The target is far upstream element-binding protein 1, a protein that binds single-stranded DNA and helps control the MYC gene. The stretch used here may be only one of its domains.

Target sequence: SMNAVQEIMIPASKAGLVIGKGGETIKQLQERAGVKMVMIQDGPQNTGADKPLRITGDPYKVQQAKEMVLELIRDQG

The binder is an antibody Fv, made of a heavy-chain variable domain (HC) and a light-chain variable domain (LC). Residues are counted sequentially along each chain, not by an antibody numbering scheme.

Starting design: VH: EVQLVQSGAEVKKPGESLKISCKGSGYTFTNNWIGWVRQMPGKGLEWMGIINPYNSDTRYSPSFQGQVTISADKSISTAYLQWSSLKASDTAMYYCARDKVSILLITSDIWGQGTMVTVSS VL: DIQMTQSPSTLSASVGDRVTITCRASQSVRRYLAWYQQRPGKAPKLLIYKASNLQSGVPSRFSGSGSGTEFTLTISSLQPDDFATYYCQHGNFLTSEATFGQGTKVEIK

Here is the predicted structure of the unmutated complex.
């Protein structure tokens, strides 16, 4: 089957929200949407720069995951 | 036309086993979790649990953990709710429902027609 | 556990009336709240999700508001098809939690 890979940019201030304590939130997001998610942590930390969240999976599920993450960071602002 | 079609009404005695079904059509069944909701006669709605048909990842309400088994067979686009030993208090209408997925709120956007289960001695 | 309490339990109304139903959570559920309609003998139908978002295909006379612990479903002008029982529901996938209110029956006056 074909997998899609998409990245969305997460404000640095919201990265902890997406990852969650001990990585539990990002684990649950992966499980709910049925995708793989990796927060890219390259480069200097604590710079305030947006961080890429890489989402991999079936194209439909990747789109659903993207919507879910964007809703989460919008609502938890 | 997205549909969830449930198996027919059941009349059972206490102690008997039962497995009821919920068949999805009109969408890719493995794209969404399927939840189960109980409604006892004259009462409100109670969430029982939810399953991801793709990999059978299953989450139960604490009130129903160990009381029922939720399962799925993705090859025939069907989810199941089953009891190993029915009680009279299991008499209720049981609905399956499709979870919306694109939000963290557990939200049921498509519902089956319901399966009435009657358990009496 | 989060408890959801609706008020009133039953309300009598006439076609054309503005109807307001309230849902109170025992602790903050932020905006993680949905509203459903259940007509007699029928399965529930989703009306509102995330407190105020109207589900596709639901008439615009339905609206939702609130956040935290207090939520309202409003029907701006009651129609014959709106005589039904309405349920609020909190749910959060991260905690595997979903809880319905006890329901509000809207009856013809």
């Amino acid at each position: 089957s074909m997998n899609a890979v998409q990245e969305i940019m997460i404000p640095a201030s919201k990265a902890g929200l997406v990852i969650g304590k001990g990585g539990e939130t990002i684990k649950q997001l992966q499980e709910r949407a049925g995708v793989k998610m990796v927060m890219i942590q390259d480069g200097p930390q604590n710079t305030g720069a947006d961080k890429p969240l890489r989402i991999t999976g079936d194209p439909y599920k990747v789109q659903q995951a993207k919507e879910m993450v964007l809703e989460l960071i919008r609502d938890q602002g | 036309e997205v549909q969830l079609v449930q198996s027919g009404a059941e009349v059972k005695k206490p102690g008997e086993s039962l497995k009821i079904s919920c068949k999805g059509s009109g969408y890719t069944f493995t794209n969404n979790w399927i939840g189960w909701v109980r409604q006892m006669p004259g009462k409100g709605l109670e969430w029982m649990g939810i399953i991801n048909p793709y990999n059978s990842d299953t989450r139960y309400s604490p009130s129903f953990q160990g009381q029922v088994t939720i399962s799925a067979d993705k090859s025939i686009s069907t989810a199941y709710l089953q009891w190993s030993s029915l009680k009279a208090s299991d008499t209720a209408m049981y609905y399956c429902a499709r979870d919306k997925v694109s939000i963290l709120l557990i939200t049921s956007d498509i519902w089956g027609q319901g399966t009435m289960v009657t358990v009496s001695s | 556990d989060i408890q959801m309490t609706q008020s009133p339990s039953t309300l009598s109304a006439s076609v054309g009336d503005r109807v307001t139903i309230t849902c109170r959570a025992s602790q903050s559920v932020r905006r993680y709240l949905a509203w459903y309609q259940q007509r007699p003998g029928k399965a529930p139908k989703l009306l509102i999700y995330k407190a105020s978002n109207l589900q596709s295909g639901v008439p615009s006379r339905f609206s939702g508001s609130g956040s935290g612990t207090e939520f309202t479903l409003t029907i701006s002008s009651l129609q014959p098809d709106d005589f039904a029982t309405y349920y609020c529901q909190h749910g959060n996938f991260l905690t595997s939690e979903a809880t319905f209110g006890q329901g509000t029956k809207v009856e013809i006056k």

Every structure and every effect on binding described here is a plausible estimate computed by a prediction model; nothing has been measured.

The site is mostly helical. One face runs from target Thr25 to Arg32, and the other from target Tyr60 to Gln76, with target Gly34 in a nearby loop. Greasy side chains (Leu29, Met68, Leu72) lie among charged ones: Glu31, Glu71 and Asp75 are acidic, while Arg32, Lys61 and Arg74 are basic. A binder therefore has to fill a small hydrophobic patch and match charges around it.

In the starting model, HC Leu104 covers the greasy patch, HC Trp33 lies against target Arg32, and HC Asp99 forms a salt bridge with that same arginine. On the light chain, Lys50 pairs with target Glu71 and Asp75, while Phe93 and Leu94 cover the end of the first helix.

### Step 1: HC Asp99Glu + Lys100Glu + Ser102Thr and LC Phe93Tyr

With these four mutations the design is less likely to bind, by the model, so the starting design remains the working design. HC Asp99 holds target Arg32 in a salt bridge; Glu99 has the same charge but a longer side chain, and the bridge is gone. HC Glu100 only skims Arg32, where Lys100 had no lasting contact. HC Thr102 keeps the light touches of Ser102 on the second helix, and LC Tyr93 still lies on Arg32 as Phe93 does. The lost salt bridge may explain part of the drop, but the four changes cannot be separated.

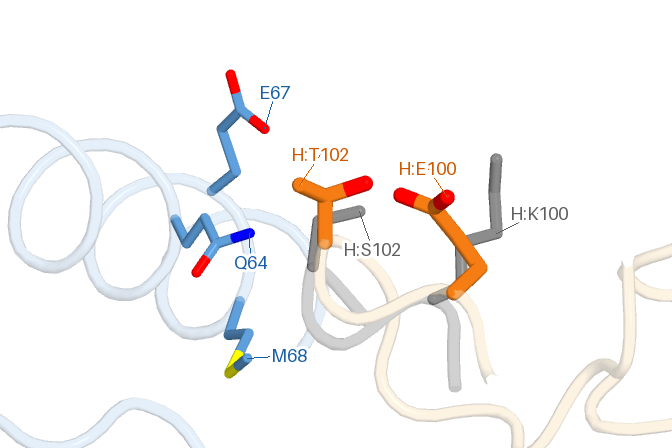
HC Ser102Thr and Lys100Glu near target Gln64, Glu67 and Met68 (blue), with the old side chains in gray and the new ones in orange. Dashes in these pictures mark polar contacts in a single prediction; a bond that most other predictions lack is treated as absent in the text.

### Step 2: HC Asp57Val

This single mutation in CDR-H2 makes the design more likely to bind, by the model, and Val57 is carried forward. HC Asp57 sits close to target Glu31, so two negative charges face each other. Val57 removes one of them and rests against the glutamate side chain instead. Relief of that repulsion is the likely reason. Nearby, HC Asn52 now bonds to the backbone of Glu31, although HC Arg59 gives up its hydrogen bond to target Gln28.

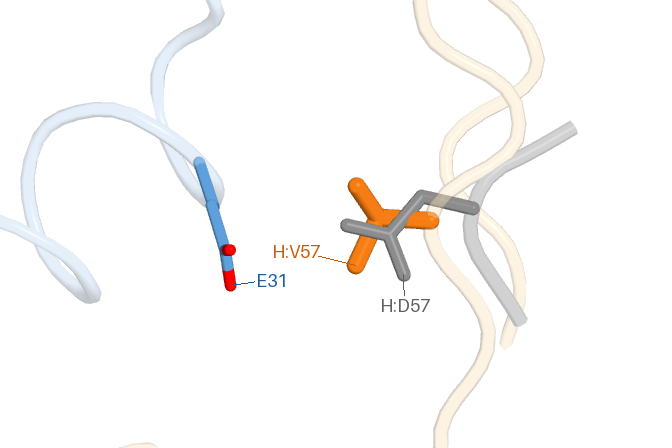
HC Asp57Val beside target Glu31.

### Step 3: HC Tyr54Lys + Asp99Glu + Val101Trp + Ser102Asn

The model rates this combination far less likely to bind than the working design, and none of it is kept. HC Tyr54 lies across target Gly34 and Lys61; Lys54 merely brushes Lys61, which carries the same charge. HC Glu99 again fails to keep the salt bridge that Asp99 makes with Arg32. HC Trp101 gains a broad contact with Arg32, Ala33, Tyr60 and Gln64, while Asn102 has only passing contact with Arg32 and Glu71. Bonds from HC Asn31, Asn52 and Asn55 to the target also vanish. The large tryptophan may disturb its surroundings, but its share of the loss cannot be isolated.

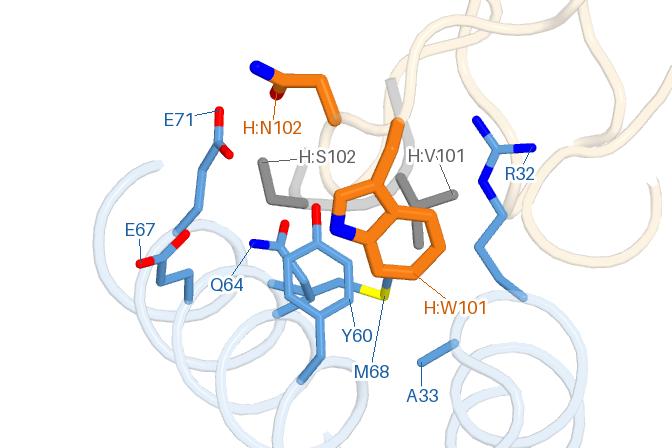
HC Val101Trp and Ser102Asn among target Arg32, Ala33, Tyr60, Gln64, Glu67, Met68 and Glu71.

### Step 4: HC Asn31Leu + Lys100Tyr + Ile103Trp and LC Arg30Asn

Together these mutations leave the design far less likely to bind, by the model, and the working design stands. HC Leu31 still covers target Tyr60 and Lys61 but loses the side-chain bond Asn31 makes to Lys61. HC Tyr100 no longer makes the backbone bond to Arg32 seen with Lys100. HC Trp103 spreads over Thr25, Gln28, Leu29, Met68 and Leu72, whereas Ile103 mainly offers a backbone bond to Arg32. LC Asn30, shorter and uncharged, gives up Arg30's contacts with target Gln76. More greasy contact does not rescue the design, and the contacts alone do not show which change costs most.

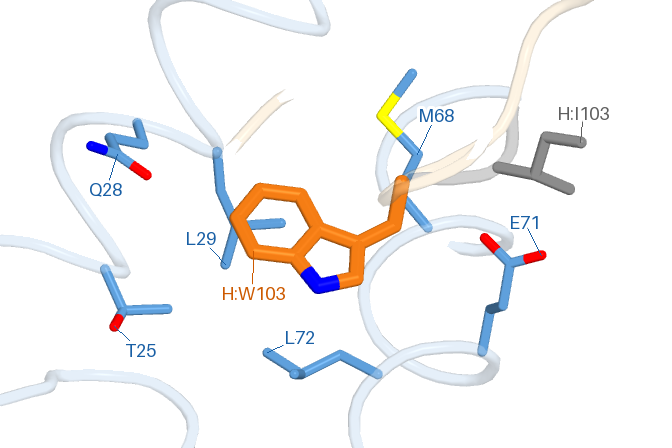
HC Ile103Trp near target Thr25, Gln28, Leu29, Met68, Glu71 and Leu72.

### Step 5: LC Tyr32Asp

This lone CDR-L1 mutation makes the design less likely to bind, by the model, so Tyr32 stays. LC Tyr32 has light contact with target Asp75 and Gln76; Asp32 has none that lasts. An acid here faces a part of the target that already holds Glu71 and Asp75, so charge repulsion is a reasonable inference. Some heavy-chain contacts, including HC Asn31's bond to Lys61, are lost as well.

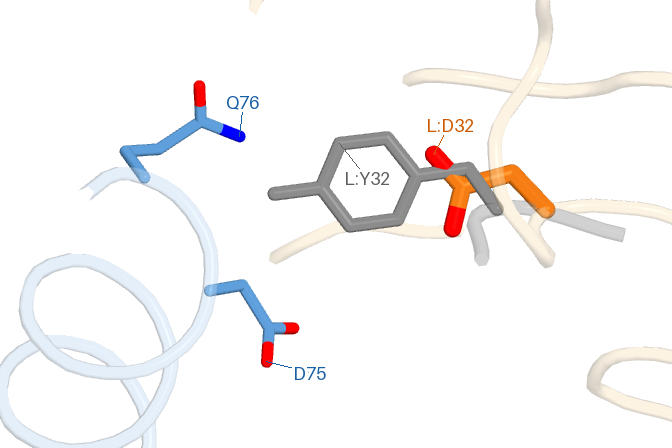
LC Tyr32Asp beside target Asp75 and Gln76.

### Step 6: HC Lys100Arg + Thr107Ala + Ser108Leu and LC Asn92Tyr

The design is more likely to bind with this set, by the model, and all four mutations enter the working design. HC Arg100 keeps both the positive charge of Lys100 and its backbone bond to target Arg32. HC positions 107 and 108 have no lasting target contact before or after. LC Tyr92 lightly meets target Leu72, which Asn92 does not reach. That new aromatic contact is small, and other bonds are lost, so the contacts do not clearly explain the gain or assign it to one mutation.

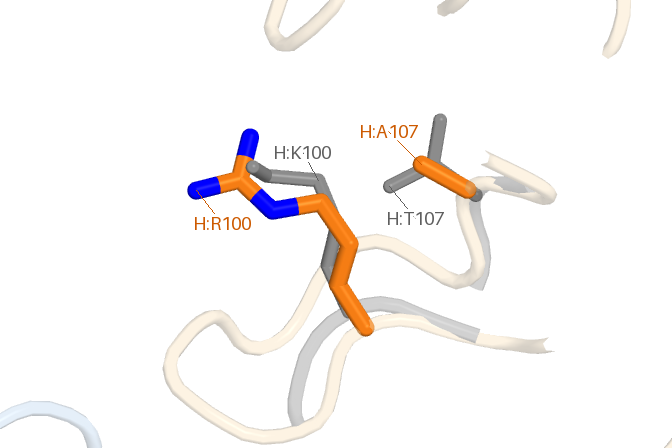
HC Lys100Arg and Thr107Ala, with no target residue close enough to be drawn.

### Step 7: HC Ile103Phe and LC Arg30Tyr

By the model, this pair is less likely to bind than the working design, which is left unchanged. HC Phe103 keeps the backbone bond to target Arg32 and adds contact with Glu67 and Glu71. LC Arg30, which bonds to the backbone of Asp75, becomes a tyrosine with no lasting contact. Losing a positive charge near acidic Asp75 may matter, and the ring at HC 103 rests against two acids that offer it little greasy surface. The two effects remain entangled.

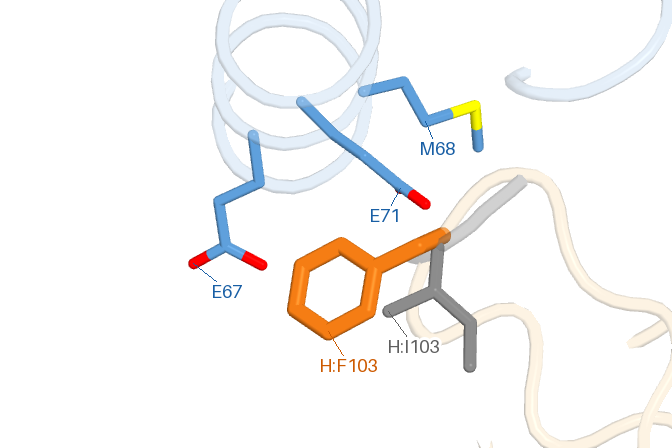
HC Ile103Phe near target Glu67, Met68 and Glu71.

### Step 8: HC Arg100Trp and LC Phe93Asp

The model finds this pair about as likely to bind as the working design, and neither mutation is adopted. HC Trp100 loses the backbone bond that Arg100 makes to target Arg32. LC Phe93 covers Gln28 and Arg32; Asp93 gives up Gln28 but forms a salt bridge with Arg32. An attraction between opposite charges may offset the lost aromatic surface, though the result belongs to the pair.

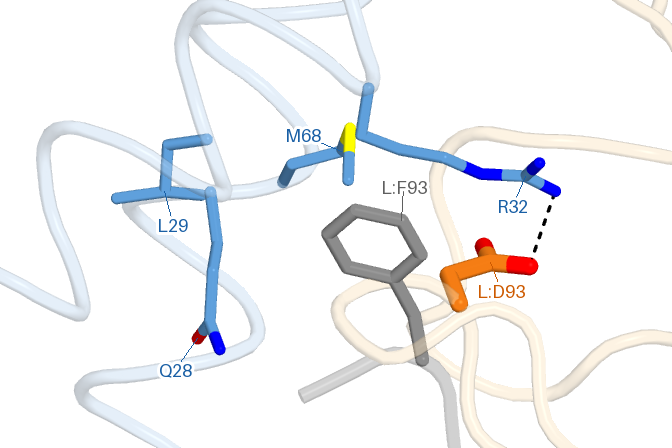
LC Phe93Asp near target Gln28, Leu29, Arg32 and Met68.

### Step 9: HC Asn55Lys + Leu104Gly + Leu105Met and LC Phe93Leu

This group is far less likely to bind, by the model, and is set aside. HC Leu104 fills the space between target Met68, Glu71 and Leu72; Gly104 has no side chain and hardly meets Glu71. HC Lys55 loses the bond from Asn55 to the backbone of Glu31, and Met105 loses Leu105's backbone bond to Arg32. LC Leu93 still covers Arg32 and reaches Met68. The emptied greasy patch is a likely contributor, but this combination cannot prove it.

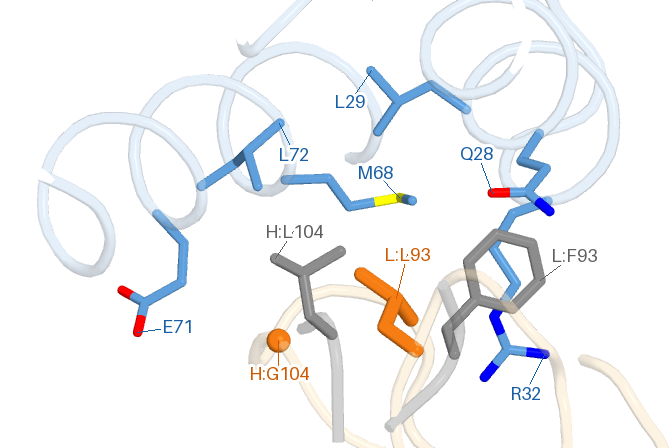
LC Phe93Leu and HC Leu104Gly near target Gln28, Leu29, Arg32, Met68, Glu71 and Leu72.

### Step 10: HC Leu104Val

Changed alone, this residue leaves the design far less likely to bind, by the model, and Leu104 is retained. Valine is only slightly smaller than leucine and equally greasy. Val104 keeps the backbone bond to target Glu71 and some contact with that residue, yet no longer covers Met68 and Leu72. The shorter side chain probably leaves the hydrophobic patch poorly filled. Here the loss can be credited to position 104 itself.

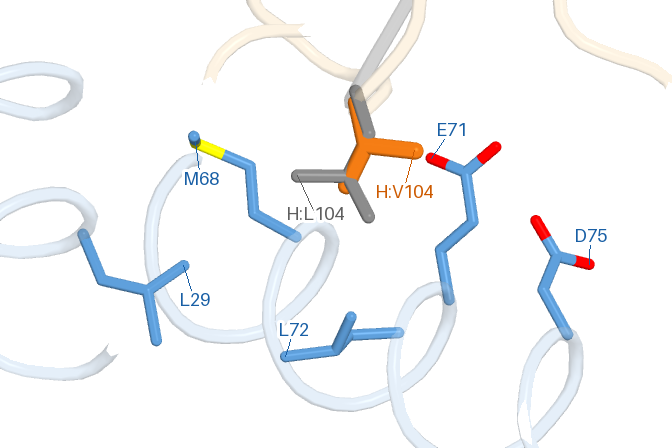
HC Leu104Val near target Leu29, Met68, Glu71, Leu72 and Asp75.

### Step 11: HC Tyr54Arg

With this single CDR-H2 mutation the design is less likely to bind, by the model, so Tyr54 remains. HC Tyr54 spreads over target Gly34 and Lys61. Arg54 instead brings a positive charge near positive Lys61, and the contact with Gly34 disappears. Repulsion and the lost aromatic surface together make a sensible explanation. HC Asn55 and Arg59 also lose their links to target Glu31.

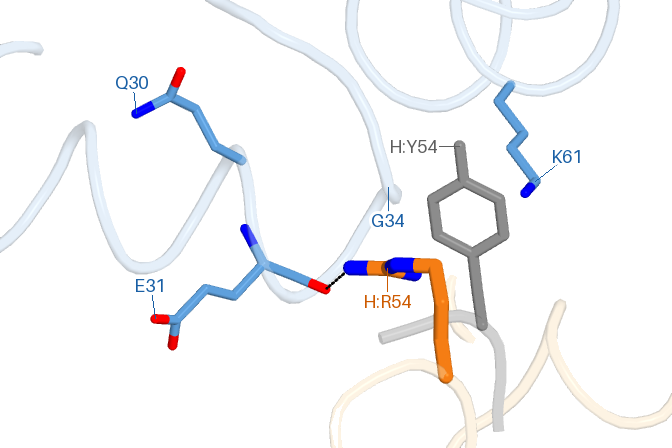
HC Tyr54Arg near target Gln30, Glu31, Gly34 and Lys61.

### Step 12: LC Tyr92Asp

The model considers this single mutation less likely to bind, and Tyr92 stays in the working design. LC Tyr92 has a light contact with target Leu72, while Asp92 has none that persists. A small acid is a poor partner for a greasy leucine, and target Asp75 lies nearby, so the change plausibly costs both contact and charge balance. LC Arg30 also loses its bond to the backbone of Asp75.

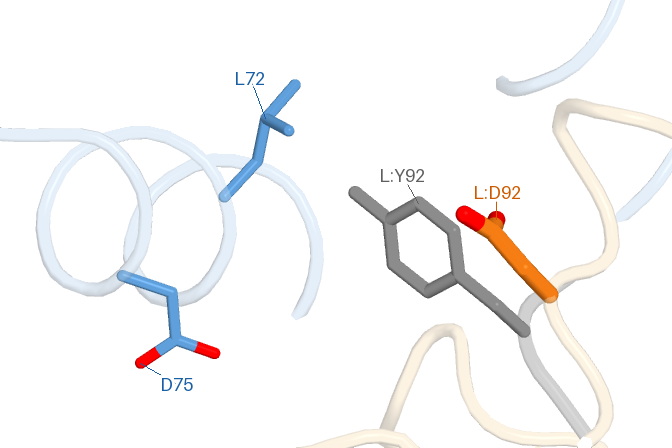
LC Tyr92Asp near target Leu72 and Asp75.

### Step 13: LC Arg30Lys + Leu94Tyr

This light-chain pair is less likely to bind, by the model, and the working design is kept. LC Lys30 preserves the charge of Arg30 but swaps its bond to the Asp75 backbone for a glancing contact with Gln76. LC Leu94 nestles against target Thr25, Leu29 and Leu72; Tyr94 bonds to Thr25 and covers Gln28, leaving the two leucines. Giving up greasy contact for a polar one may be unfavorable here, but the pair is not resolved.

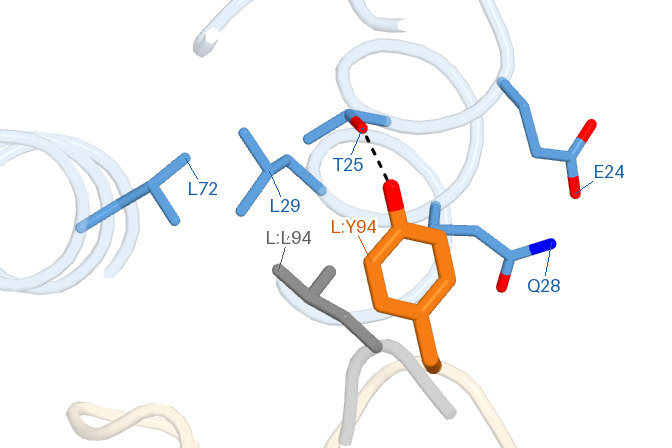
LC Leu94Tyr near target Glu24, Thr25, Gln28, Leu29 and Leu72.

### Step 14: HC Ile103Ser and LC Glu97Ser

This pair makes the design more likely to bind, by the model, and both serines are carried forward. HC Ile103 serves mainly through its backbone bond to target Arg32, and Ser103 keeps that bond. A small polar residue may suit this spot because the isoleucine side chain has no lasting greasy contact to lose. LC position 97 does not hold the target before or after. LC Tyr32 now rests against Glu71, but the gain cannot be divided between the two mutations.

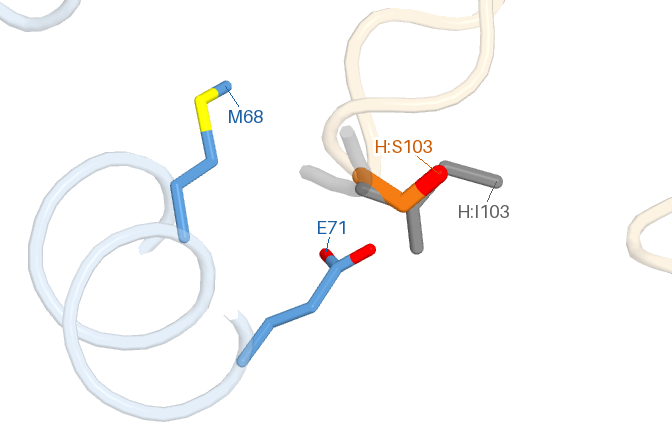
HC Ile103Ser near target Met68 and Glu71.

### Step 15: HC Asn52Arg + Tyr54Asn

By the model, these two CDR-H2 mutations make binding less likely, and neither is retained. HC Asn52 bonds to the backbone of target Glu31; Arg52 loses that bond and places its positive charge near Lys61. HC Asn54 is too small to replace Tyr54 over Gly34 and Lys61, and only grazes the lysine. Repulsion and lost surface both fit the result, with their shares unknown.

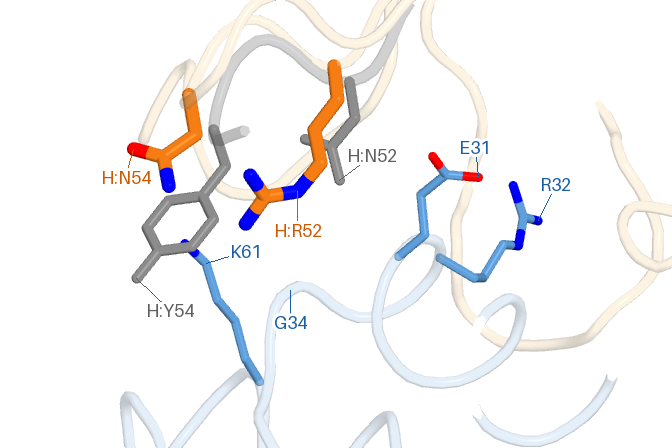
HC Asn52Arg and Tyr54Asn near target Glu31, Arg32, Gly34 and Lys61.

### Step 16: HC Val101Ser + Ser102Lys

The design is more likely to bind with this pair, by the model, and both mutations join the working design. HC Ser101 keeps the same faint contacts as Val101 with target Arg32, Gln64 and Met68. HC Lys102 trades a light touch on Glu67 for equally light ones on Tyr60 and Met68, while still meeting Gln64. These small shifts do not explain the gain.

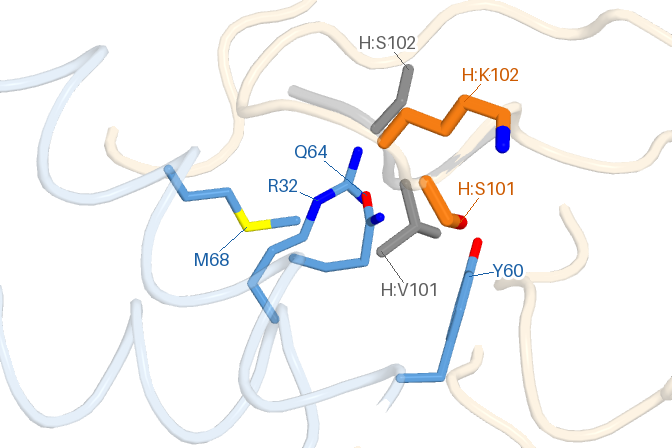
HC Val101Ser and Ser102Lys near target Arg32, Tyr60, Gln64 and Met68.

### The final design

The design from Step 16 is the best overall, and the model rates it far more likely to bind than the starting design. It carries HC Asp57Val, Lys100Arg, Val101Ser, Ser102Lys, Ile103Ser, Thr107Ala and Ser108Leu, with LC Asn92Tyr and Glu97Ser.

Final design: VH: EVQLVQSGAEVKKPGESLKISCKGSGYTFTNNWIGWVRQMPGKGLEWMGIINPYNSVTRYSPSFQGQVTISADKSISTAYLQWSSLKASDTAMYYCARDRSKSLLIALDIWGQGTMVTVSS VL: DIQMTQSPSTLSASVGDRVTITCRASQSVRRYLAWYQQRPGKAPKLLIYKASNLQSGVPSRFSGSGSGTEFTLTISSLQPDDFATYYCQHGYFLTSSATFGQGTKVEIK

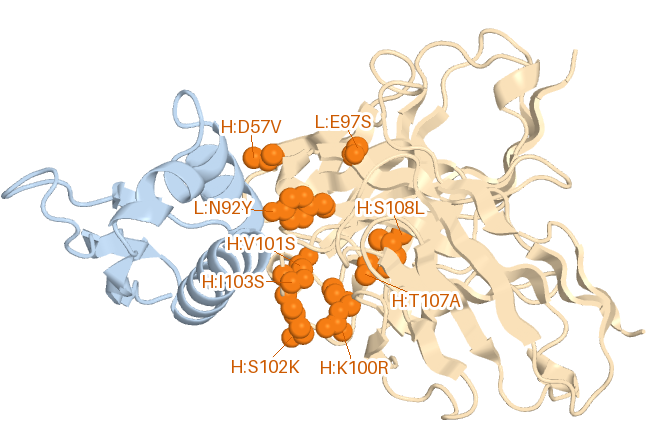
The whole final complex, with the target in pale blue, the binder in pale orange and the side chains that differ from the start shown as orange spheres.

### What this target wants from a binder

The clearest lesson is at HC 104. The predictions favor leucine, which fills the patch around target Met68 and Leu72; valine alone costs a great deal, and glycine does no better within a group. At HC 54 they favor tyrosine over target Gly34 and Lys61. Arginine alone is worse there, and lysine and asparagine appear only in losing combinations.

Charge matters around the patch. Valine suits HC 57 better than an acid facing target Glu31. Tyrosine is favored over aspartate at LC 32 and LC 92, near the acidic end of the second helix. HC Asp99 and LC Lys50 form salt bridges in the final model. Glutamate at HC 99 loses its bridge both times, though always alongside other mutations, and LC Lys50 is never varied.

Other preferences are less certain. Serine at HC 101 and HC 103, lysine at HC 102 and arginine at HC 100 all arrive in winning groups, so their separate worth is unknown. Every replacement of LC Arg30 falls in a losing group, which mildly supports keeping it. LC 93 may be more tolerant, since aspartate there, paired with another mutation, leaves the prediction about level.

Overall, the predictions favor a full-sized greasy side chain at the center, aromatic residues at the edges, and charges opposite to their target neighbors. They advise against trimming HC Leu104, adding acids near target Glu31 or Asp75, or placing positive charge against target Lys61.